Student: Here is the target, a STAS domain-containing protein from Enterobacterales: MSDQLRWELKAEQLCLIGELERETLLPLWQQRELVMERVESIDVSALERVDSGGLALLVHLRQIAIRHGRKPRFTGINDKLNSLIALYNLQKIISSSD

And here is the starting nanobody, numbered sequentially along its chain: QVQLQESGGGLVQAGGSLRLSCAASGTIFNIYLMGWYRQAPGKQREWVAGILSSGRTGYADFVKGRFTISRDNAKNTVFLQMNSLKPEDTAVYYCNRNDGSPNSSDSPWGKGTQVTVSS

Predicted structure:
Amino acid sequence: MSDQLRWELKAEQLCLIGELERETLLPLWQQRELVMERVESIDVSALERVDSGGLALLVHLRQIAIRHGRKPRFTGINDKLNSLIALYNLQKIISSSD
Amino acid sequence: QVQLQESGGGLVQAGGSLRLSCAASGTIFNIYLMGWYRQAPGKQREWVAGILSSGRTGYADFVKGRFTISRDNAKNTVFLQMNSLKPEDTAVYYCNRNDGSPNSSDSPWGKGTQVTVSS
Repeated sequence: MSDQLRWELKAEQLCLIGELERETLLPLWQQRELVMERVESIDVSALERVDSGGLALLVHLRQIAIRHGRKPRFTGINDKLNSLIALYNLQKIISSSD
Repeated sequence: QVQLQESGGGLVQAGGSLRLSCAASGTIFNIYLMGWYRQAPGKQREWVAGILSSGRTGYADFVKGRFTISRDNAKNTVFLQMNSLKPEDTAVYYCNRNDGSPNSSDSPWGKGTQVTVSS
């Protein structure tokens, strides 16, 4: 069975693994409120592909964390993902903390 | 390490009820997020319900109101009470501790428990 999107929830860090795309994101979208209950950082270093639907999901995950009073961090943004973020003018939203 | 055993499935008429159990064995059970998933033939595994160690729950839209997830941390067990069953609920049901992803090949999936709902 092909694994398209996986994630690991380690206390306050959410690690996203594989492909985060329109075709793969639904399981995480469905569980987003439970998954994000305590998350303070989202590690995207193991994402191999991300499309515009995947970027939209990341924005929503950030908003959930903010609703819970947190300052969410994205870690491990590679050059390919950074270029996509810039293409959609999301640099203020999807950025490393600090 | 932690091994999960699903049980409680069976054949039931539409409108009926079943209670599924997920027992953890091996290393001490202390899992923050547990979930129930299901897979019908030819379809991808899909999330049904989840429960945090705090007791907070979540449900997929298609099952909300009919199913109730619960957990007994002292017994390392998670349950899924399934009421008002429909033929479309026919599937193998799995529990999982790791990342909650139905697509992960690295998560230890058990054999599951077959639920068959007849009209």

How does it sit?

Tutor: All structures here are modeled, so every effect on binding is a prediction, not a measurement. The binder's CDR3 lies along a target strand, with D99 against W7 and E8, and S101 against R6 and W7. Binder L33, L52 and R56 gather around the target's helical L34, and R56 forms a salt bridge with target E37. Binder Y32 rests on target L9 and R38, and framework W47 on target Q30 and Q31.

Student: With that as the parent sequence, does G50->K/D99->F hurt or help in the first round?

Tutor: It is predicted to hurt badly, with no reliable pose. Binder G50 sits just off target L34, and D99 hydrogen-bonds to target W7 through its backbone. Either larger side chain could crowd the interface.

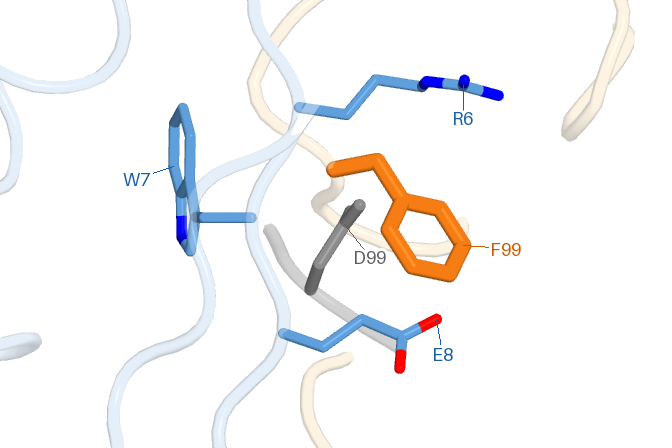
D99->F near target R6, W7 and E8, with the old side chain gray, the new one orange and target residues blue. In every panel, a dashed line is a polar contact in that particular model; the text counts only contacts that most of the models share.

Student: Does L52->Y bind more tightly or more loosely than the parent sequence?

Tutor: More loosely, in the model. This CDR2 tyrosine keeps leucine's contacts with target L34 and E37 and adds a hydrogen bond to the L34 backbone, but the pose shifts. The ring may fit less comfortably.

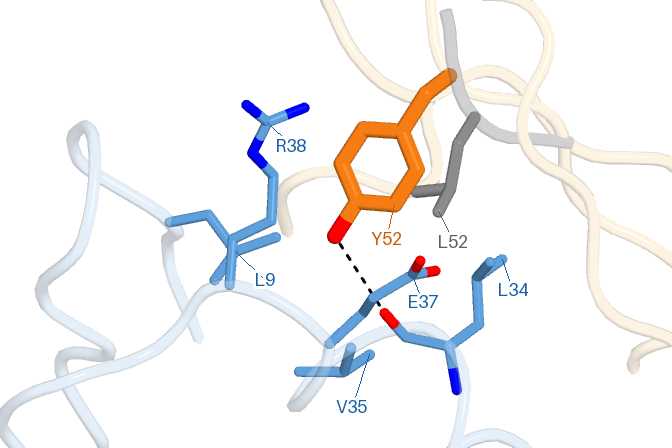
L52->Y beside target L34, V35 and E37.

Student: Is L52->K/P102->Y enhancing, neutral or detrimental?

Tutor: Strongly detrimental, by prediction. It replaces the leucine on target L34 and E37 along with the CDR3 proline on target P27. No convincing complex emerges, and the two effects can't be separated.

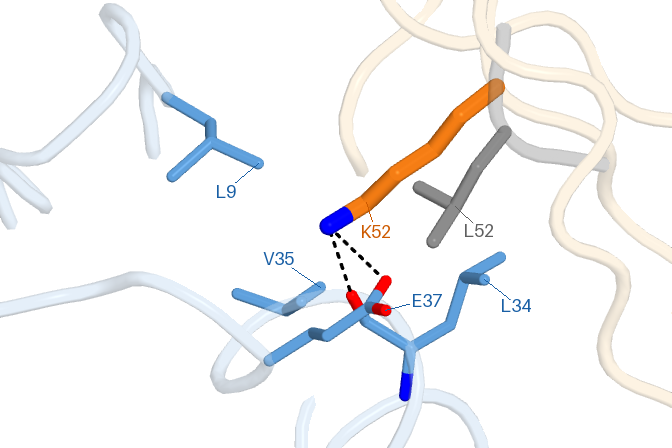
L52->K near target L34, V35 and E37.

Student: Does I51->V/N103->Y leave binding intact?

Tutor: Yes, predicted binding is essentially untouched. Binder position 51 only grazes target L34 either way. N103 brushes target D3 and Q4, while tyrosine finds no lasting partner. The parent sequence stays.

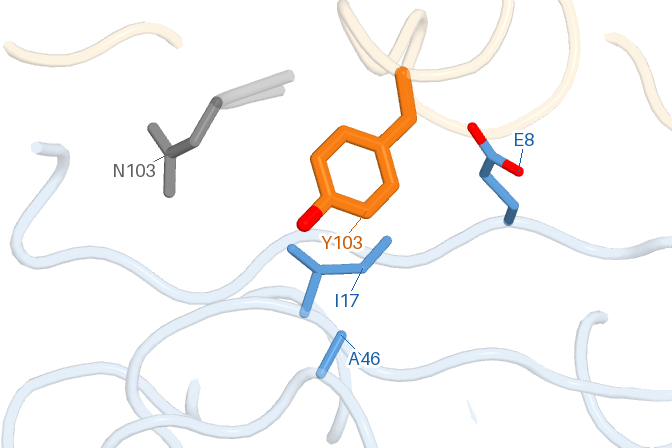
N103->Y with target E8, I17 and A46, the old binder overlaid on the new pose.

Student: Does S101->G/S105->D damage the interface?

Tutor: No, it is expected to benefit binding, and both mutations enter the parent sequence. Glycine gives up serine's packing on target R6 and W7 and its hydrogen bond to the L5 backbone, but binder N103 takes over that bond. D105 forms a salt bridge with target R6, which serine hardly reached. A more flexible CDR3 and the charge pairing could both contribute.

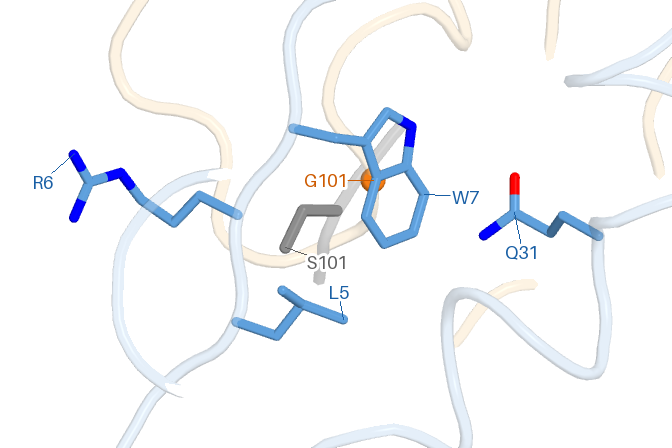
S101->G near target L5, R6, W7 and Q31.

Student: Is L33->K/G101->I an improvement or a regression?

Tutor: A large predicted regression, without a dependable pose. Lysine puts a charge where CDR1 meets the target's hydrophobic L34, and isoleucine adds branched bulk near target W7 and Q31. Either could be responsible.

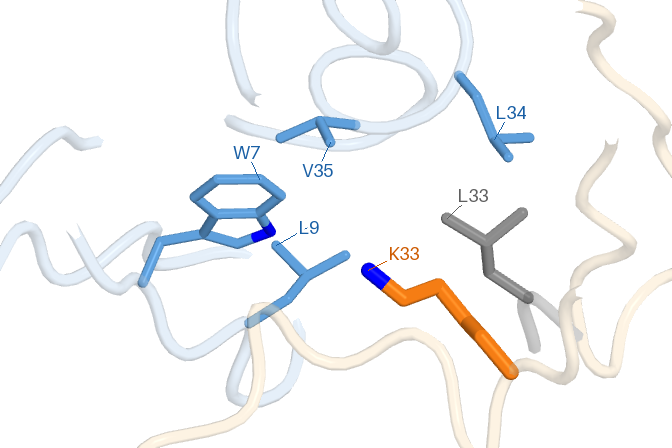
L33->K near target W7, L9, L34 and V35.

Student: Does N98->D hurt or help?

Tutor: It hurts considerably in the prediction, which finds no settled pose. Binder N98 hydrogen-bonds to target Q31. Aspartate cannot donate a side-chain hydrogen bond, and it puts a second negative charge beside binder D99, which may be unfavorable.

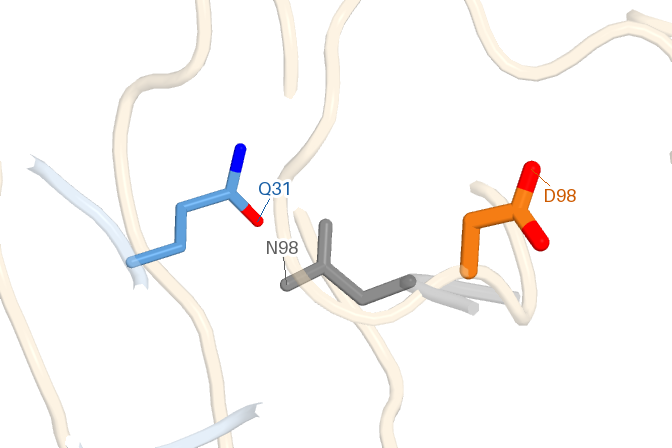
N98->D near target Q31, the variant overlaid on the earlier design's pose.

Student: Is Y32->A/D99->G a tighter or a looser binder?

Tutor: Looser, as modeled. Binder Y32 covers target L9, E37 and R38, whereas alanine reaches only L9. Glycine loses the packing and backbone pairing that D99 has with L9 in this parent sequence. The N103 bond to target L5 and the D105 salt bridge also disappear.

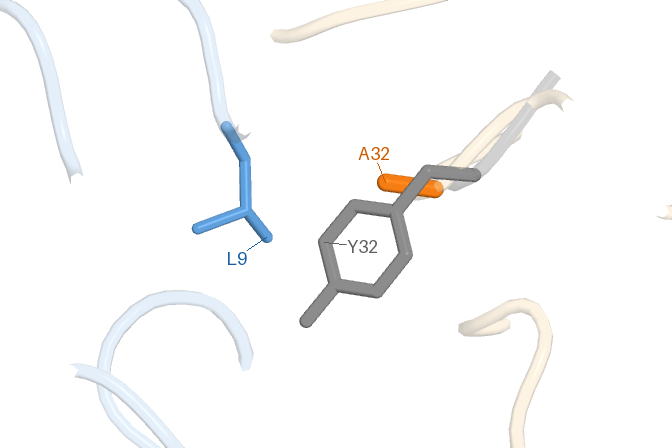
Y32->A beside target L9, the old binder overlaid on the new pose.

Student: How would you classify N98->D/D99->G?

Tutor: Enhancing, by prediction, so both are carried forward. Binder position 98 lets go of target Q31, and framework Y37 bonds to it instead. G99 trades aspartate's L9 contacts for a backbone hydrogen bond to target W7. Since N98->D alone fares so poorly, D98 apparently depends on this glycine, perhaps because it removes the neighboring charge or lets the loop relax.

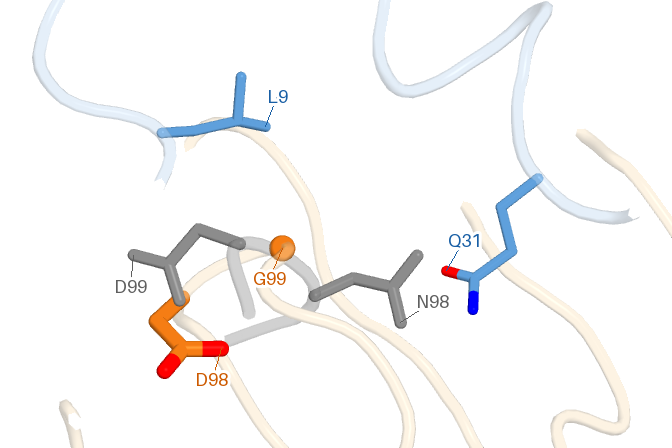
N98->D/D99->G near target L9 and Q31.

Student: Does G99->R/G100->T leave binding intact?

Tutor: No, the model has it severely impaired. The backbone bond from position 99 to target W7 goes, and both new side chains merely skim the strand. Binder N103 and D105 lose their links to target L5 and R6, suggesting a disturbed loop.

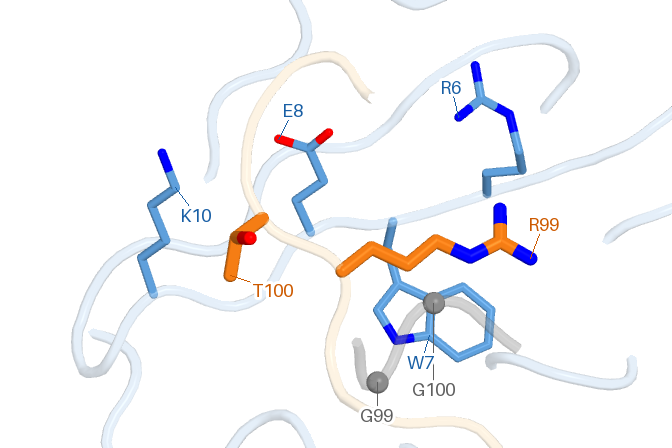
G99->R/G100->T near target R6, W7, E8 and K10, the old binder overlaid on the new pose.

Student: Would G99->F damage the interface?

Tutor: Yes, predicted binding suffers. The backbone bond to target W7 survives, but the ring adds no packing, and binder Y37 loses its bond to target Q31. The bulk seems to bring nothing useful.

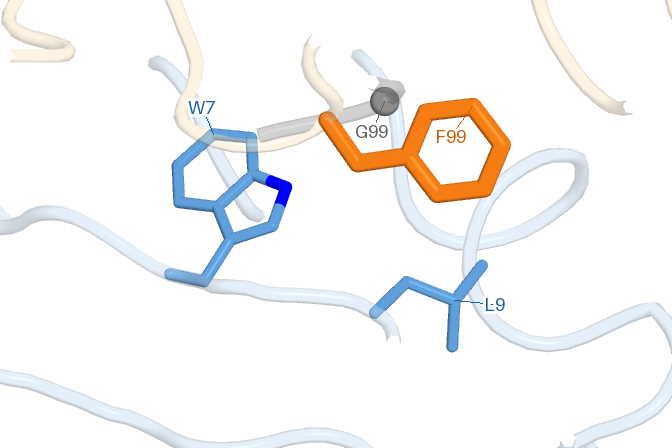
G99->F beside target W7 and L9.

Student: Is L52->F/P102->N a step forward or back?

Tutor: A long step back in the prediction, with no trustworthy pose. Leucine on target L34 and E37 gives way to another aromatic ring, and the proline on target W7 and P27 to a more flexible, polar residue. Neither can be singled out.

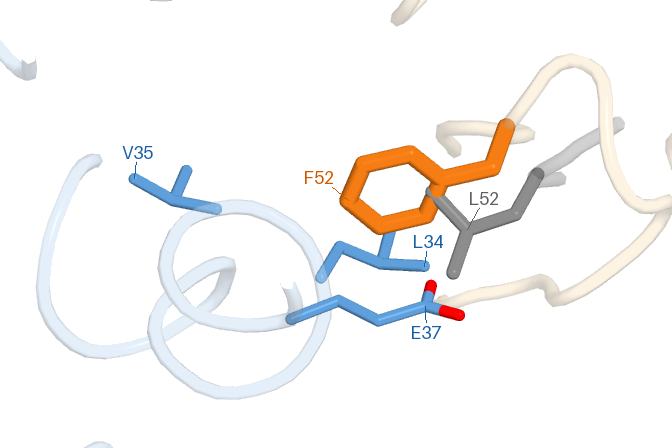
L52->F near target L34, V35 and E37.

Student: Does R56->F help or hurt?

Tutor: It is predicted to hurt. This CDR2 arginine forms salt bridges with target E33 and E37 while lying on L34. Phenylalanine packs against L34 and E37 but cannot pair with the acids, so the positive charge probably matters.

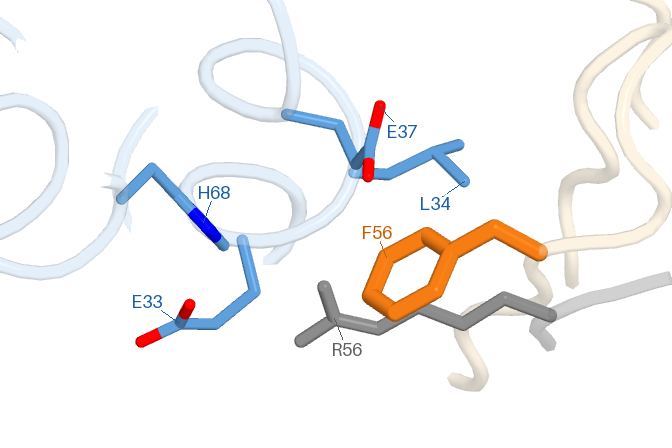
R56->F beside target E33, L34, E37 and H68.

Student: Does the reversion G101->S bind more tightly or more loosely?

Tutor: More loosely, the model says. Serine regains its contacts with target L5, R6 and W7, but binder N103 loses its L5 bond and D105 its salt bridge to R6. Even relieving a like-charge approach between binder D106 and target E8 doesn't compensate. Glycine evidently contributes in its own right, perhaps by letting its neighbors settle.

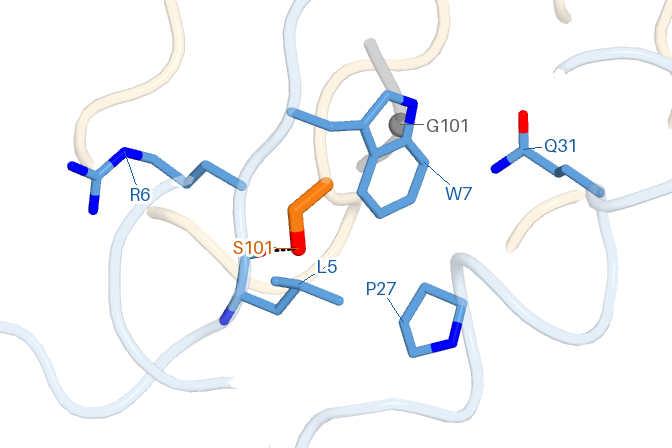
G101->S near target L5, R6, W7, P27 and Q31.

Student: Is N103->S enhancing, neutral or detrimental?

Tutor: Enhancing in the model, and it joins the parent sequence. Asparagine contacts target Q4 and L5, whereas serine packs on I17 and bonds to R6 through its backbone. Binder D98 gains packing on target W7 and E8, and L33 on target L9, although some contacts go, including P102 on target P27. The smaller residue seems to let CDR3 reseat along the strand.

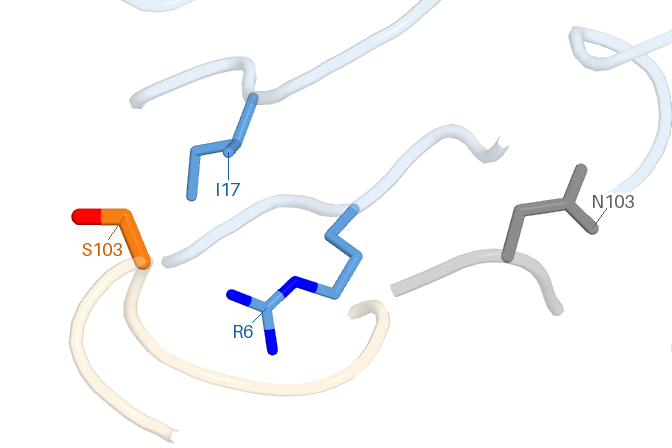
N103->S near target R6 and I17, the old binder overlaid on the new pose.

Student: Does binding survive L33->F/D98->W?

Tutor: No, it is predicted to deteriorate sharply, and no credible pose appears. Binder L33 spans target L9 and L34, while D98 lies against W7, E8 and L9 and bonds to the L9 backbone. There may be no room for one or both rings.

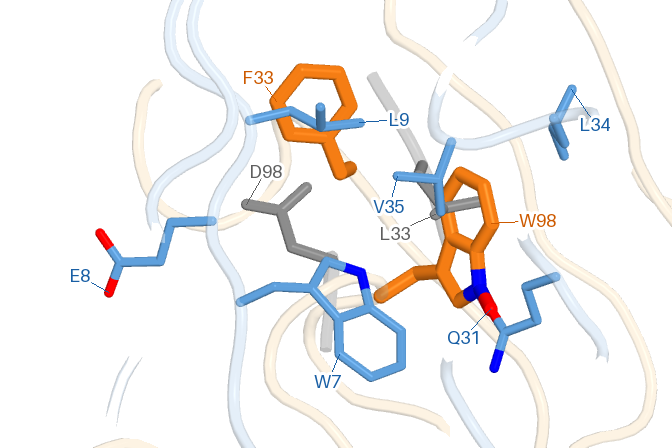
L33->F/D98->W near target W7, E8, L9, Q31, L34 and V35.

Student: Does L52->K/P102->N harm the interface?

Tutor: Yes, heavily, by prediction. Lysine keeps leucine's packing on target L34, bonds to its backbone and forms a salt bridge with E37. Asparagine, however, loses proline's backbone bond to target R6 and most of its contact with E8, and binder D105 also releases R6. Losing the proline may outweigh the new salt bridge, but neither mutation is tested alone.

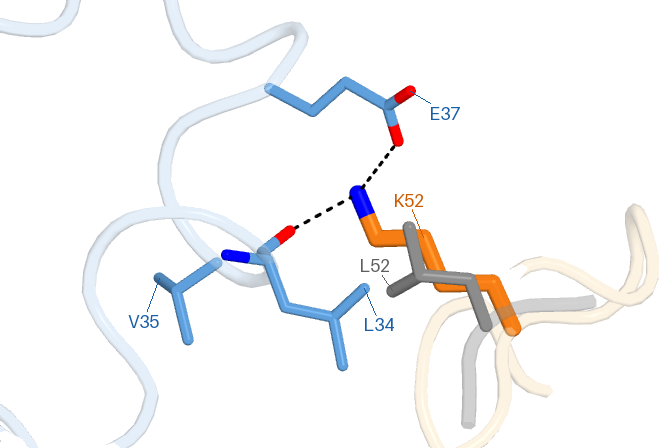
L52->K beside target L34, V35 and E37.

Student: Is G101->W an improvement or a regression?

Tutor: A major regression, as computed. Tryptophan packs on target R6 and I17, which glycine only grazes, but binder P102 loses target R6 and E8, and S103 loses I17. The ring appears to displace its neighbors.

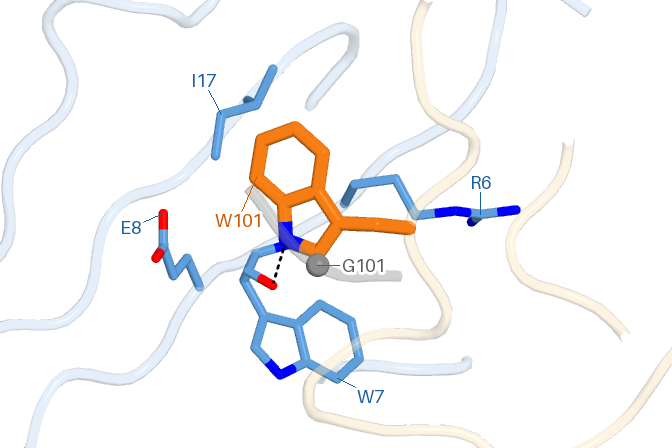
G101->W beside target R6, W7, E8 and I17.

Student: Which design comes out best overall?

Tutor: The one carrying N98->D/D99->G/S101->G/N103->S/S105->D, all in CDR3. It is predicted to bind far better than the start, with moderate confidence in the interface. Its sequence is: QVQLQESGGGLVQAGGSLRLSCAASGTIFNIYLMGWYRQAPGKQREWVAGILSSGRTGYADFVKGRFTISRDNAKNTVFLQMNSLKPEDTAVYYCNRDGGGPSSDDSPWGKGTQVTVSS

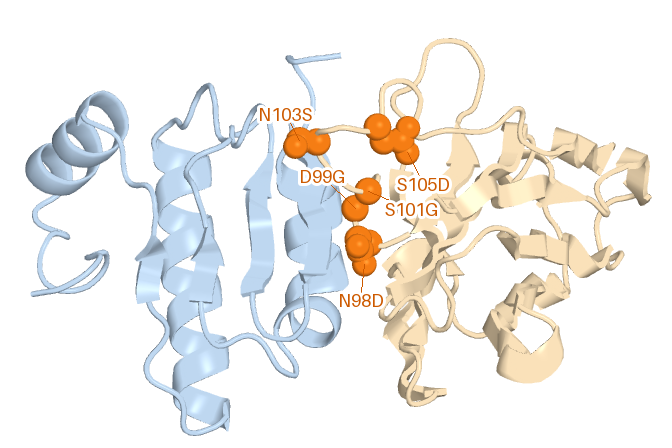
The whole final complex, with the target pale blue, the binder pale orange and side chains that differ from the start as orange spheres.

Student: So what does this target want from a binder?

Tutor: Along the target strand from R6 to L9, the predictions favor a CDR3 of small residues that bonds largely through its backbone. That means glycines at 99 to 101, serine at 103 against target I17, and aspartate at 98 when paired with G99. P102 and D105 both hold target R6 through their backbones, though neither is changed in isolation.

Around target L34, they favor leucines at binder positions 33 and 52, with R56 supplying a positive charge for E37. Binder Y32 covers target L9 and R38, while framework Y37 and W47 hydrogen-bond to target Q31.

They disfavor aromatic rings at binder positions 52, 56, 99 and 101, and adjacent aspartates at 98 and 99. Above all, they argue against adding a side-chain contact that costs the neighboring residues their hold on the target.